# Nanobody mutations against a Listeria DsrE family protein

The target is a DsrE family protein from Listeria.

Target sequence: MNILLHINDAERFPMLRSNIKNLTKAEFDGTITVVANGGAVKKYYEEDERKFLEAFAERVEFIACCNSLAANHLYAEDLPPMIEIVPNGILEVVERQAEGYGYIKV

Starting nanobody, numbered sequentially like the target: QVQLQESGGGLVQPGGSLRLSCAASGSDVSSSDVGWYRQAPGKQREPVAISLRRGYTIYAEPVKGRFTISRDNAQNKVYLQMNSLKPEDTAVYYCWLRGKYVTGNSWGQGTQVTVSS

Modelled complex:
Amino acid sequence: MNILLHINDAERFPMLRSNIKNLTKAEFDGTITVVANGGAVKKYYEEDERKFLEAFAERVEFIACCNSLAANHLYAEDLPPMIEIVPNGILEVVERQAEGYGYIKV
Amino acid sequence: QVQLQESGGGLVQPGGSLRLSCAASGSDVSSSDVGWYRQAPGKQREPVAISLRRGYTIYAEPVKGRFTISRDNAQNKVYLQMNSLKPEDTAVYYCWLRGKYVTGNSWGQGTQVTVSS
């Protein structure tokens, strides 16, 4: 089973962290993929979030929308290396759903 | 330690072509985001072409249709084919690599490209 967590709002990042932690505590053995759009991509650059991102880097696929990075004046060269970049986060979400991912709006 | 060495820069007339090469060691190009950035005098370094490890390519608007980024995974190299060069393309071009298994970004020392009549 493949889960796609879609987050647009930076303010929802605490809920994203909780969702990921709860899935791992439930011993969910499928894939966990996060797609961040809009302002949520800013959280990937925050020092307070770095420990969480590093702790889950092997378990969770963290994705940033390049268009959202550009809109927020954020640069790929400053993005933590475990974060994947895709050109368009909305298209990534659609493509993952077509591959059978379960979609969860955070 | 990741090391990147650029080559292929030089002086060329407007409308000409150049092919930049970047030899990587210490990390696999095949598992990395790679790209080319440039810095013109008095300006900040800016992205030109990025090849993401998932197979996507992203070009800056001024170079779309003129520049092509490519990889040679067997030789661990990245290339930038630059066609229809313009004076505004004059800059130092830097190879860039962001490896999933490597901390931080890696940069080459740069190669000068000058487009002048």

None of these binders has been made or tested; all structures and binding effects are predictions.

## 1. Positions 56 and 98

In which direction do arginine in place of Tyr56 (CDR2) and valine in place of Arg98 (CDR3) push predicted binding?

Result: Downward, so the starting nanobody remains the reference. Its Tyr56 rests against target Val86 and Pro87, and its Arg98 hydrogen-bonds to the target backbone at Pro80, Pro81 and Ile83. Valine's side chain cannot form such bonds, but the candidate cannot be placed reliably, and either mutation could be responsible.

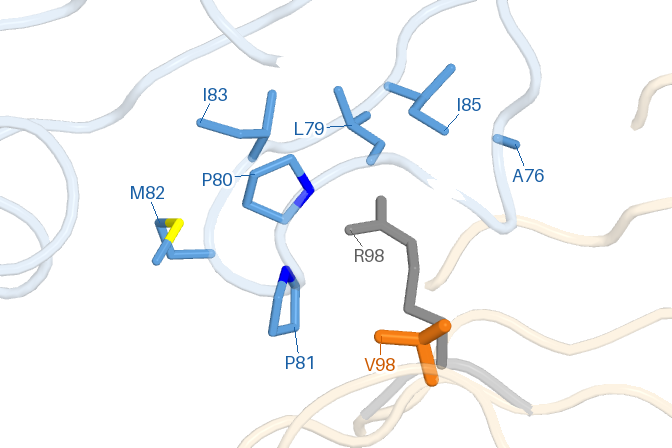
Valine in place of Arg98, overlaid on the earlier pose near Pro80, Pro81 and Ile83, with the old side chain gray, the new orange and target residues blue. Throughout, dashed lines are the polar contacts of just the one model drawn; the discussion ignores those that don't recur across predictions.

## 2. Positions 52, 56 and 101

What is the predicted binding consequence of tyrosine in place of Leu52 and phenylalanine in place of Tyr56 (CDR2), with tryptophan in place of Tyr101 (CDR3)?

Result: Greatly enhanced binding; this candidate becomes the reference. Tyr52 keeps leucine's contact with target Ile85 and adds Ala76. Phe56 extends from target Val86 and Pro87 to Cys66 and Ile85, while Trp101 reaches target Glu58, where tyrosine had no lasting partner. Fuller coverage of a nonpolar patch is a plausible reason, though no mutation is isolated.

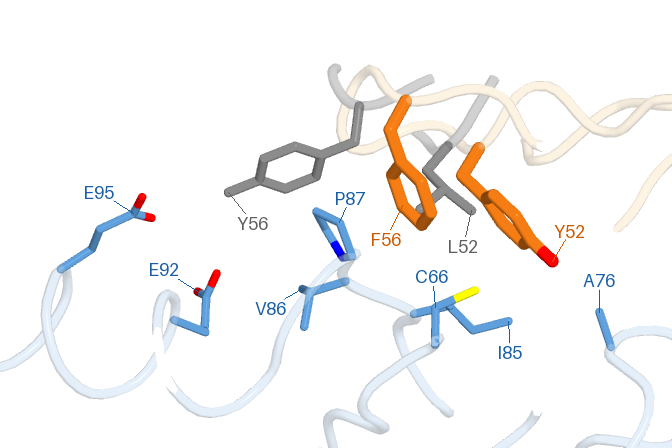
Phenylalanine in place of Tyr56 and tyrosine in place of Leu52, near target Cys66, Ala76, Ile85, Val86 and Pro87.

## 3. Positions 56 and 104

Is predicted binding better, worse or tied with tyrosine in place of Phe56 and glutamate in place of Gly104 (CDR3)?

Result: Far worse, and the reference stands. Tyr56 retains target Cys66 and Pro87 but loses Ile85 and Val86. Glu104 gives up glycine's faint contact with target Pro81. The lost nonpolar packing is the likelier cause, although this pair cannot establish that.

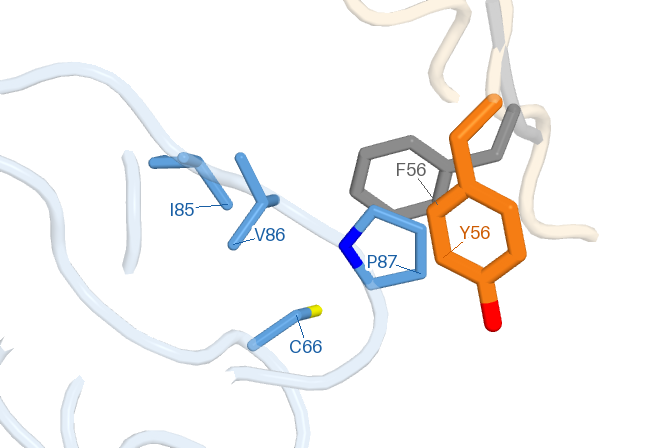
Tyrosine in place of Phe56, with target Cys66, Ile85, Val86 and Pro87.

## 4. Position 56

Which way does tyrosine in place of Phe56, on its own, move predicted binding?

Result: Sharply downward, so Phe56 stays. The candidate has no dependable pose. Tyrosine adds only a hydroxyl, which may be awkward to bury against target Cys66, Ile85, Val86 and Pro87. The starting nanobody accommodates Tyr56, but with fewer of these partners.

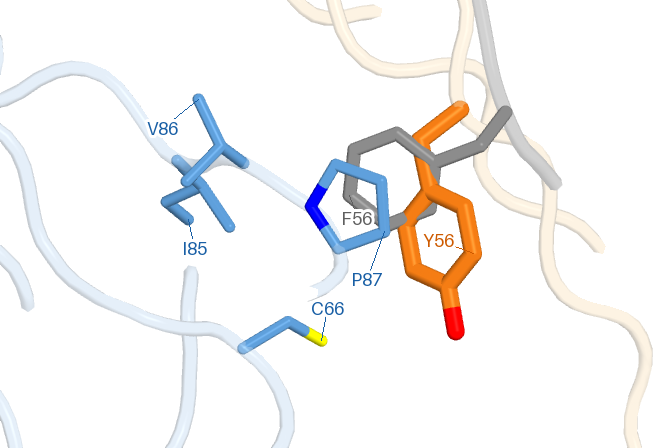
Tyrosine in place of Phe56, beside target Cys66, Ile85, Val86 and Pro87.

## 5. Position 96

How would you summarise the predicted effect of arginine in place of Trp96 (CDR3)?

Result: Greatly reduced binding; Trp96 stays. Tryptophan lies against target Ala76 and Glu77, whereas arginine finds no stable partner despite that nearby negative charge. The pose shifts, binder Tyr37 and Asn105 lose their hydrogen bonds to Glu77, and binder Arg53 stops packing against target Glu84. The broad ring seems to seat the surrounding interface.

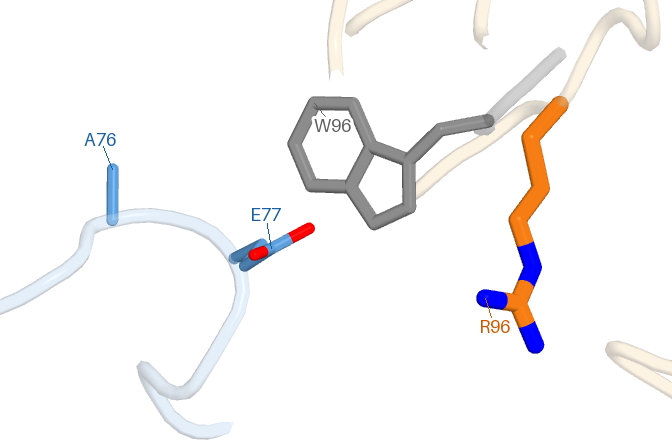
Arginine in place of Trp96, with target Ala76 and Glu77.

## 6. Positions 53, 104 and 105

Which tag fits the prediction for glutamine in place of Arg53 (CDR2), alanine in place of Gly104 and threonine in place of Asn105 (CDR3): better, worse or tie?

Result: Worse; the reference is unchanged. Neutral Gln53 loses arginine's packing and salt bridge with target Glu84, although binder Arg54 picks up a bridge there. Thr105 still touches target Glu77 but lacks asparagine's hydrogen bond to its backbone, and Ala104 drops the faint Pro81 contact. Either polar loss could contribute.

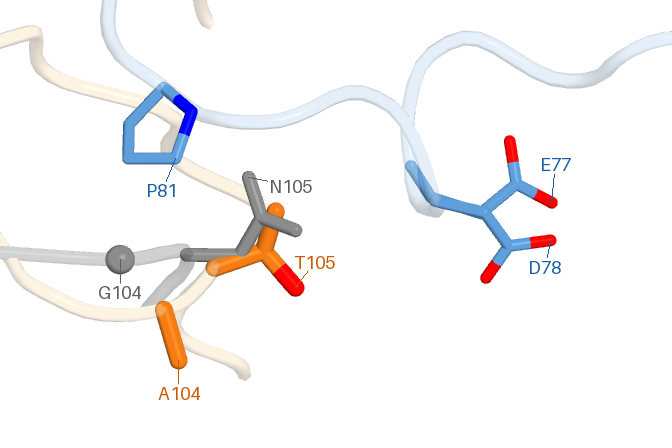
Threonine in place of Asn105 and alanine in place of Gly104, near target Glu77, Asp78 and Pro81.

## 7. Position 102

In which direction does glutamate in place of Val102 (CDR3) push predicted binding?

Result: Upward, and this candidate becomes the reference. Both side chains only graze target Pro81, and binder Trp101 loses its contact with target Glu58, so the contacts do not explain the gain. A charged residue may simply suit a position at the interface's edge.

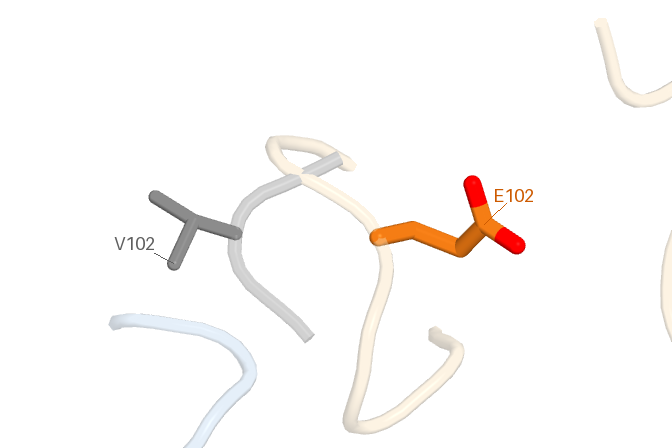
Glutamate in place of Val102, with the old binder overlaid on the new pose and no target residue near enough to draw.

## 8. Positions 56 and 105

What happens to predicted binding with tyrosine in place of both Phe56 and Asn105?

Result: It is greatly reduced, and the reference holds. No trustworthy pose emerges. At stake are Phe56's nonpolar contacts and Asn105's hydrogen bond to the target's Glu77 backbone. Tyr56 alone is already costly in candidate 4, so little can be concluded about Tyr105.

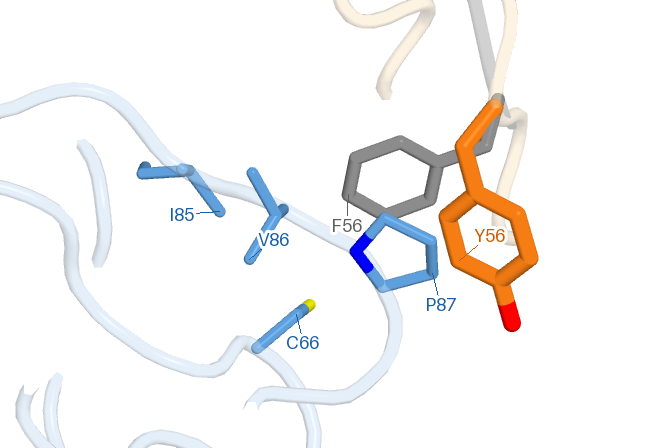
Tyrosine in place of Phe56, overlaid on the earlier pose near target Cys66, Ile85, Val86 and Pro87.

## 9. Positions 58 and 105

Do proline in place of Ile58 (CDR2) and aspartate in place of Asn105 make predicted binding better, worse or no different?

Result: Far worse; neither is kept. Pro58 loses isoleucine's contact with target Cys66. Asp105 only skims target Glu77, plausibly because it lacks asparagine's hydrogen-bond donor and brings a like charge. New contacts with target Ala57, Tyr75 and Glu77 appear elsewhere, but binder Arg54 and Arg98 lose their packing against target Val86 and Pro81, respectively.

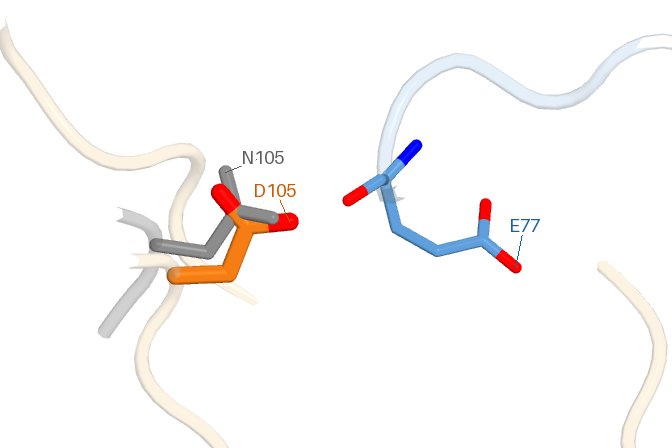
Aspartate in place of Asn105, beside target Glu77.

## 10. Positions 33, 53 and 102

Where does predicted binding go with serine in place of Asp33 (CDR1), tyrosine in place of Arg53 and tryptophan in place of Glu102?

Result: Steeply downward, leaving the reference in place. The candidate's pose is uncertain. In the reference, Asp33 and Glu102 hardly meet the target, while Arg53 bonds to the target's Pro81 backbone and forms a salt bridge with Glu84. Losing that positive charge is a reasonable suspect, but is not isolated.

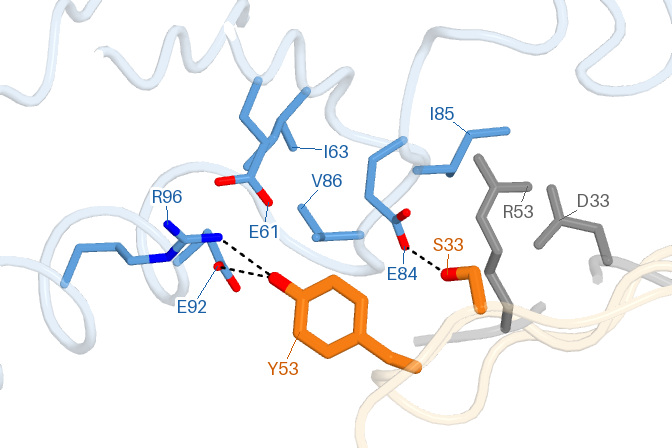
Tyrosine in place of Arg53 and serine in place of Asp33, near target residues including Glu84, Ile85 and Val86.

## 11. Position 99

What is the predicted binding consequence of glutamine in place of Gly99 (CDR3)?

Result: Reduced binding, so Gly99 stays. Both residues only brush target Pro81. Binder Lys100 gains a backbone hydrogen bond with target Met82 and a salt bridge with Glu84, while binder Arg54 trades target Val86 for a bridge with Glu61. These contacts offer no clear explanation; the loop may need glycine's flexibility.

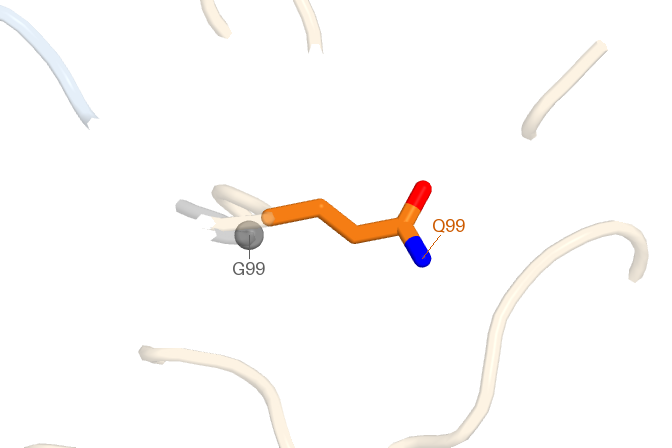
Glutamine in place of Gly99, with no target residue close enough to show.

## 12. Position 98

Is lysine in place of Arg98 predicted to be better, worse or a tie?

Result: Worse; Arg98 stays. Lysine preserves the charge and the contact with target Pro81, but hydrogen-bonds to the backbone of Ala76 and Leu79 instead of Pro80 and Ile83. Binder Arg54 and Lys100 also gain salt bridges with target Glu61 and Glu84, respectively. Arginine's longer, forked side chain probably fits this target loop better.

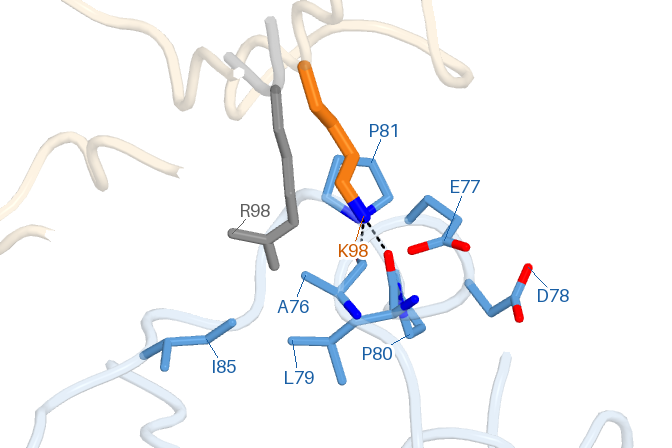
Lysine in place of Arg98, near target Ala76, Leu79, Pro80 and Pro81.

## 13. Positions 33, 52 and 103

In which direction do glutamate in place of Asp33, leucine in place of Tyr52 and serine in place of Thr103 (CDR3) push predicted binding?

Result: Downward, and none is carried forward. Leu52 keeps target Ile85 but exchanges Ala76 for Val86 and Pro87. Glu33 now grazes target Glu84, a like charge, as well as Ile85, and Ser103 loses a faint Pro81 contact. The Glu84 salt bridge passes from binder Arg53 to Arg54, which loses its packing against Glu84 and Val86. The cost may be shared.

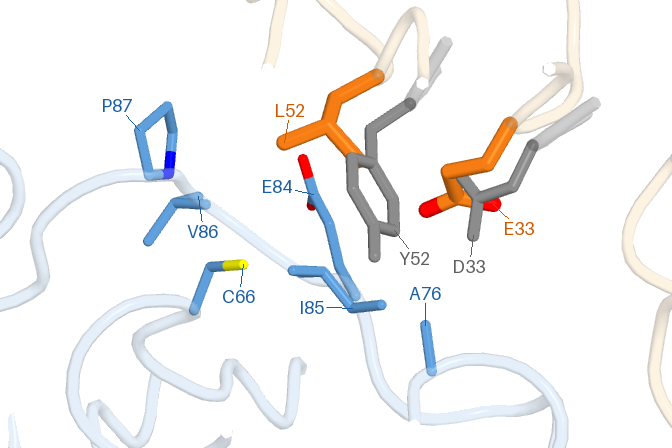
Leucine in place of Tyr52 and glutamate in place of Asp33, near target Ala76, Glu84, Ile85, Val86 and Pro87.

## 14. Positions 28 and 103

How would you summarise the predicted effect of isoleucine in place of Asp28 (CDR1) and proline in place of Thr103?

Result: Essentially unaltered binding, so the reference stands. Neither residue at position 28 engages the target consistently. Pro103 gives up only a slight touch on target Pro81, and binder Trp107 gains contact with target Glu77. Both mutated positions appear peripheral.

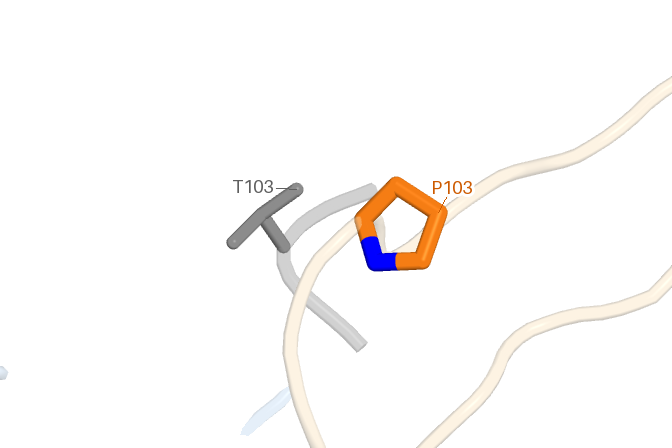
Proline in place of Thr103, with no target residue within drawing range.

## 15. Positions 103 and 104

Which tag fits the prediction for proline in place of Thr103 with glutamate in place of Gly104: better, worse or tie?

Result: Better; this candidate becomes the reference. Both positions still only graze target Pro81, and binder Asn105 stops packing against target Glu77, so contacts do not account for the improvement. Replacing glycine and adding proline may stiffen CDR3 helpfully, but neither mutation is tested alone.

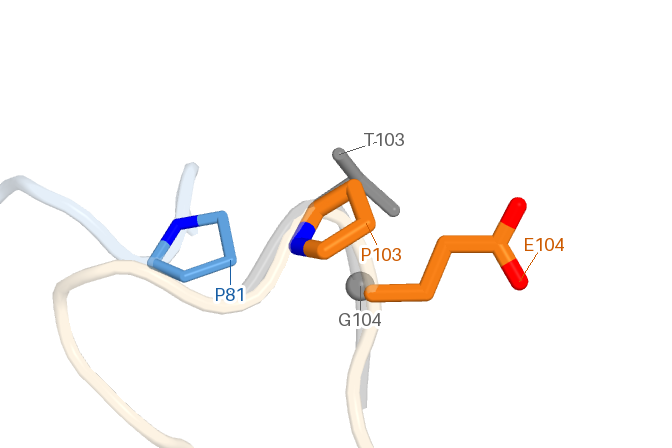
Proline in place of Thr103 and glutamate in place of Gly104, near target Pro81.

## 16. Positions 50, 58 and 100

Which way does predicted binding move with leucine in place of Ile50 (CDR2), valine in place of Ile58 and asparagine in place of Lys100 (CDR3)?

Result: Downward, and the reference is retained. Leu50 loses a marginal contact with target Ala76. The shorter Val58 and Asn100 only skim target Cys66 and Met82, respectively, where their predecessors pack. Binder Asn105 regains its packing against target Glu77. Lost reach is a plausible cause, though the mutations cannot be separated.

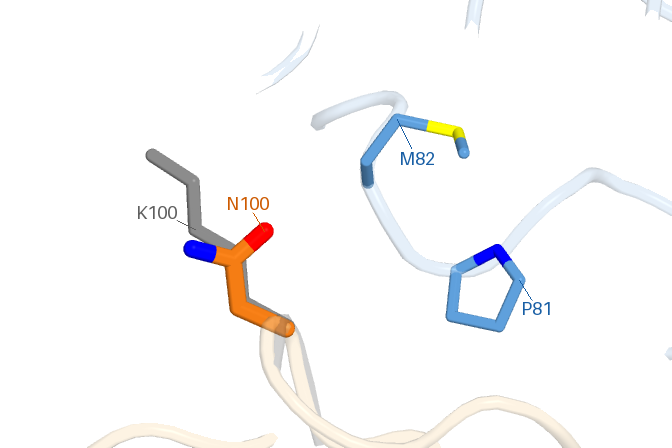
Asparagine in place of Lys100, with target Pro81 and Met82.

## The overall best design

Candidate 15 is the best design, with a confidently modelled interface and far better predicted binding than the start. It carries Tyr52, Phe56, Trp101, Glu102, Pro103 and Glu104.

Final sequence: QVQLQESGGGLVQPGGSLRLSCAASGSDVSSSDVGWYRQAPGKQREPVAISYRRGFTIYAEPVKGRFTISRDNAQNKVYLQMNSLKPEDTAVYYCWLRGKWEPENSWGQGTQVTVSS

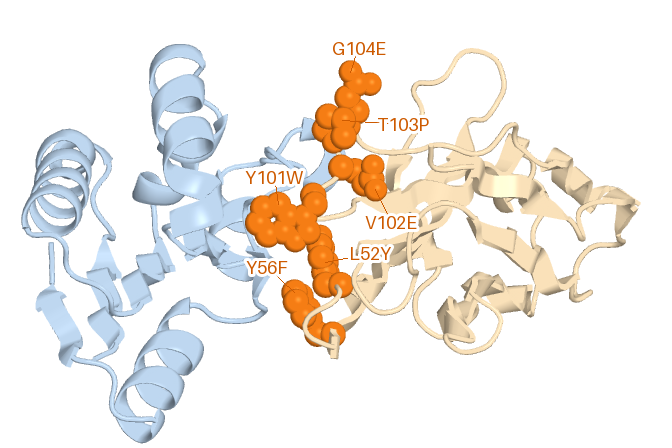
The final complex, with the target pale blue, the binder pale orange and side chains that differ from the start as orange spheres.

## What the target wants from a binder

The predictions favor nonpolar and aromatic coverage of target Cys66, Ala76 and Ile85 to Pro87, supplied by binder Tyr52, Phe56 and Ile58. They also favor a broad ring at binder position 96 against target Ala76 and Glu77, with framework Tyr37 hydrogen-bonding to Glu77.

Arginines carry much of the polar interface: binder Arg98 grips the target backbone at Pro80 and Ile83, Arg53 pairs with target Glu84, and Arg54 with Glu92, despite the like charge of target Arg96 nearby. Binder Lys100 and Trp101 add contact with target Met82 and Glu58. At the CDR3 edge, the predictions favor Glu102, Pro103 and Glu104, for reasons the contacts leave open.

The clearest things to avoid are tyrosine at 56, arginine at 96, lysine at 98 and glutamine at 99, each of which lowers predicted binding on its own. Replacing Arg53, Ile58 or Asn105 also looks unfavorable, though that evidence comes only from combined mutations.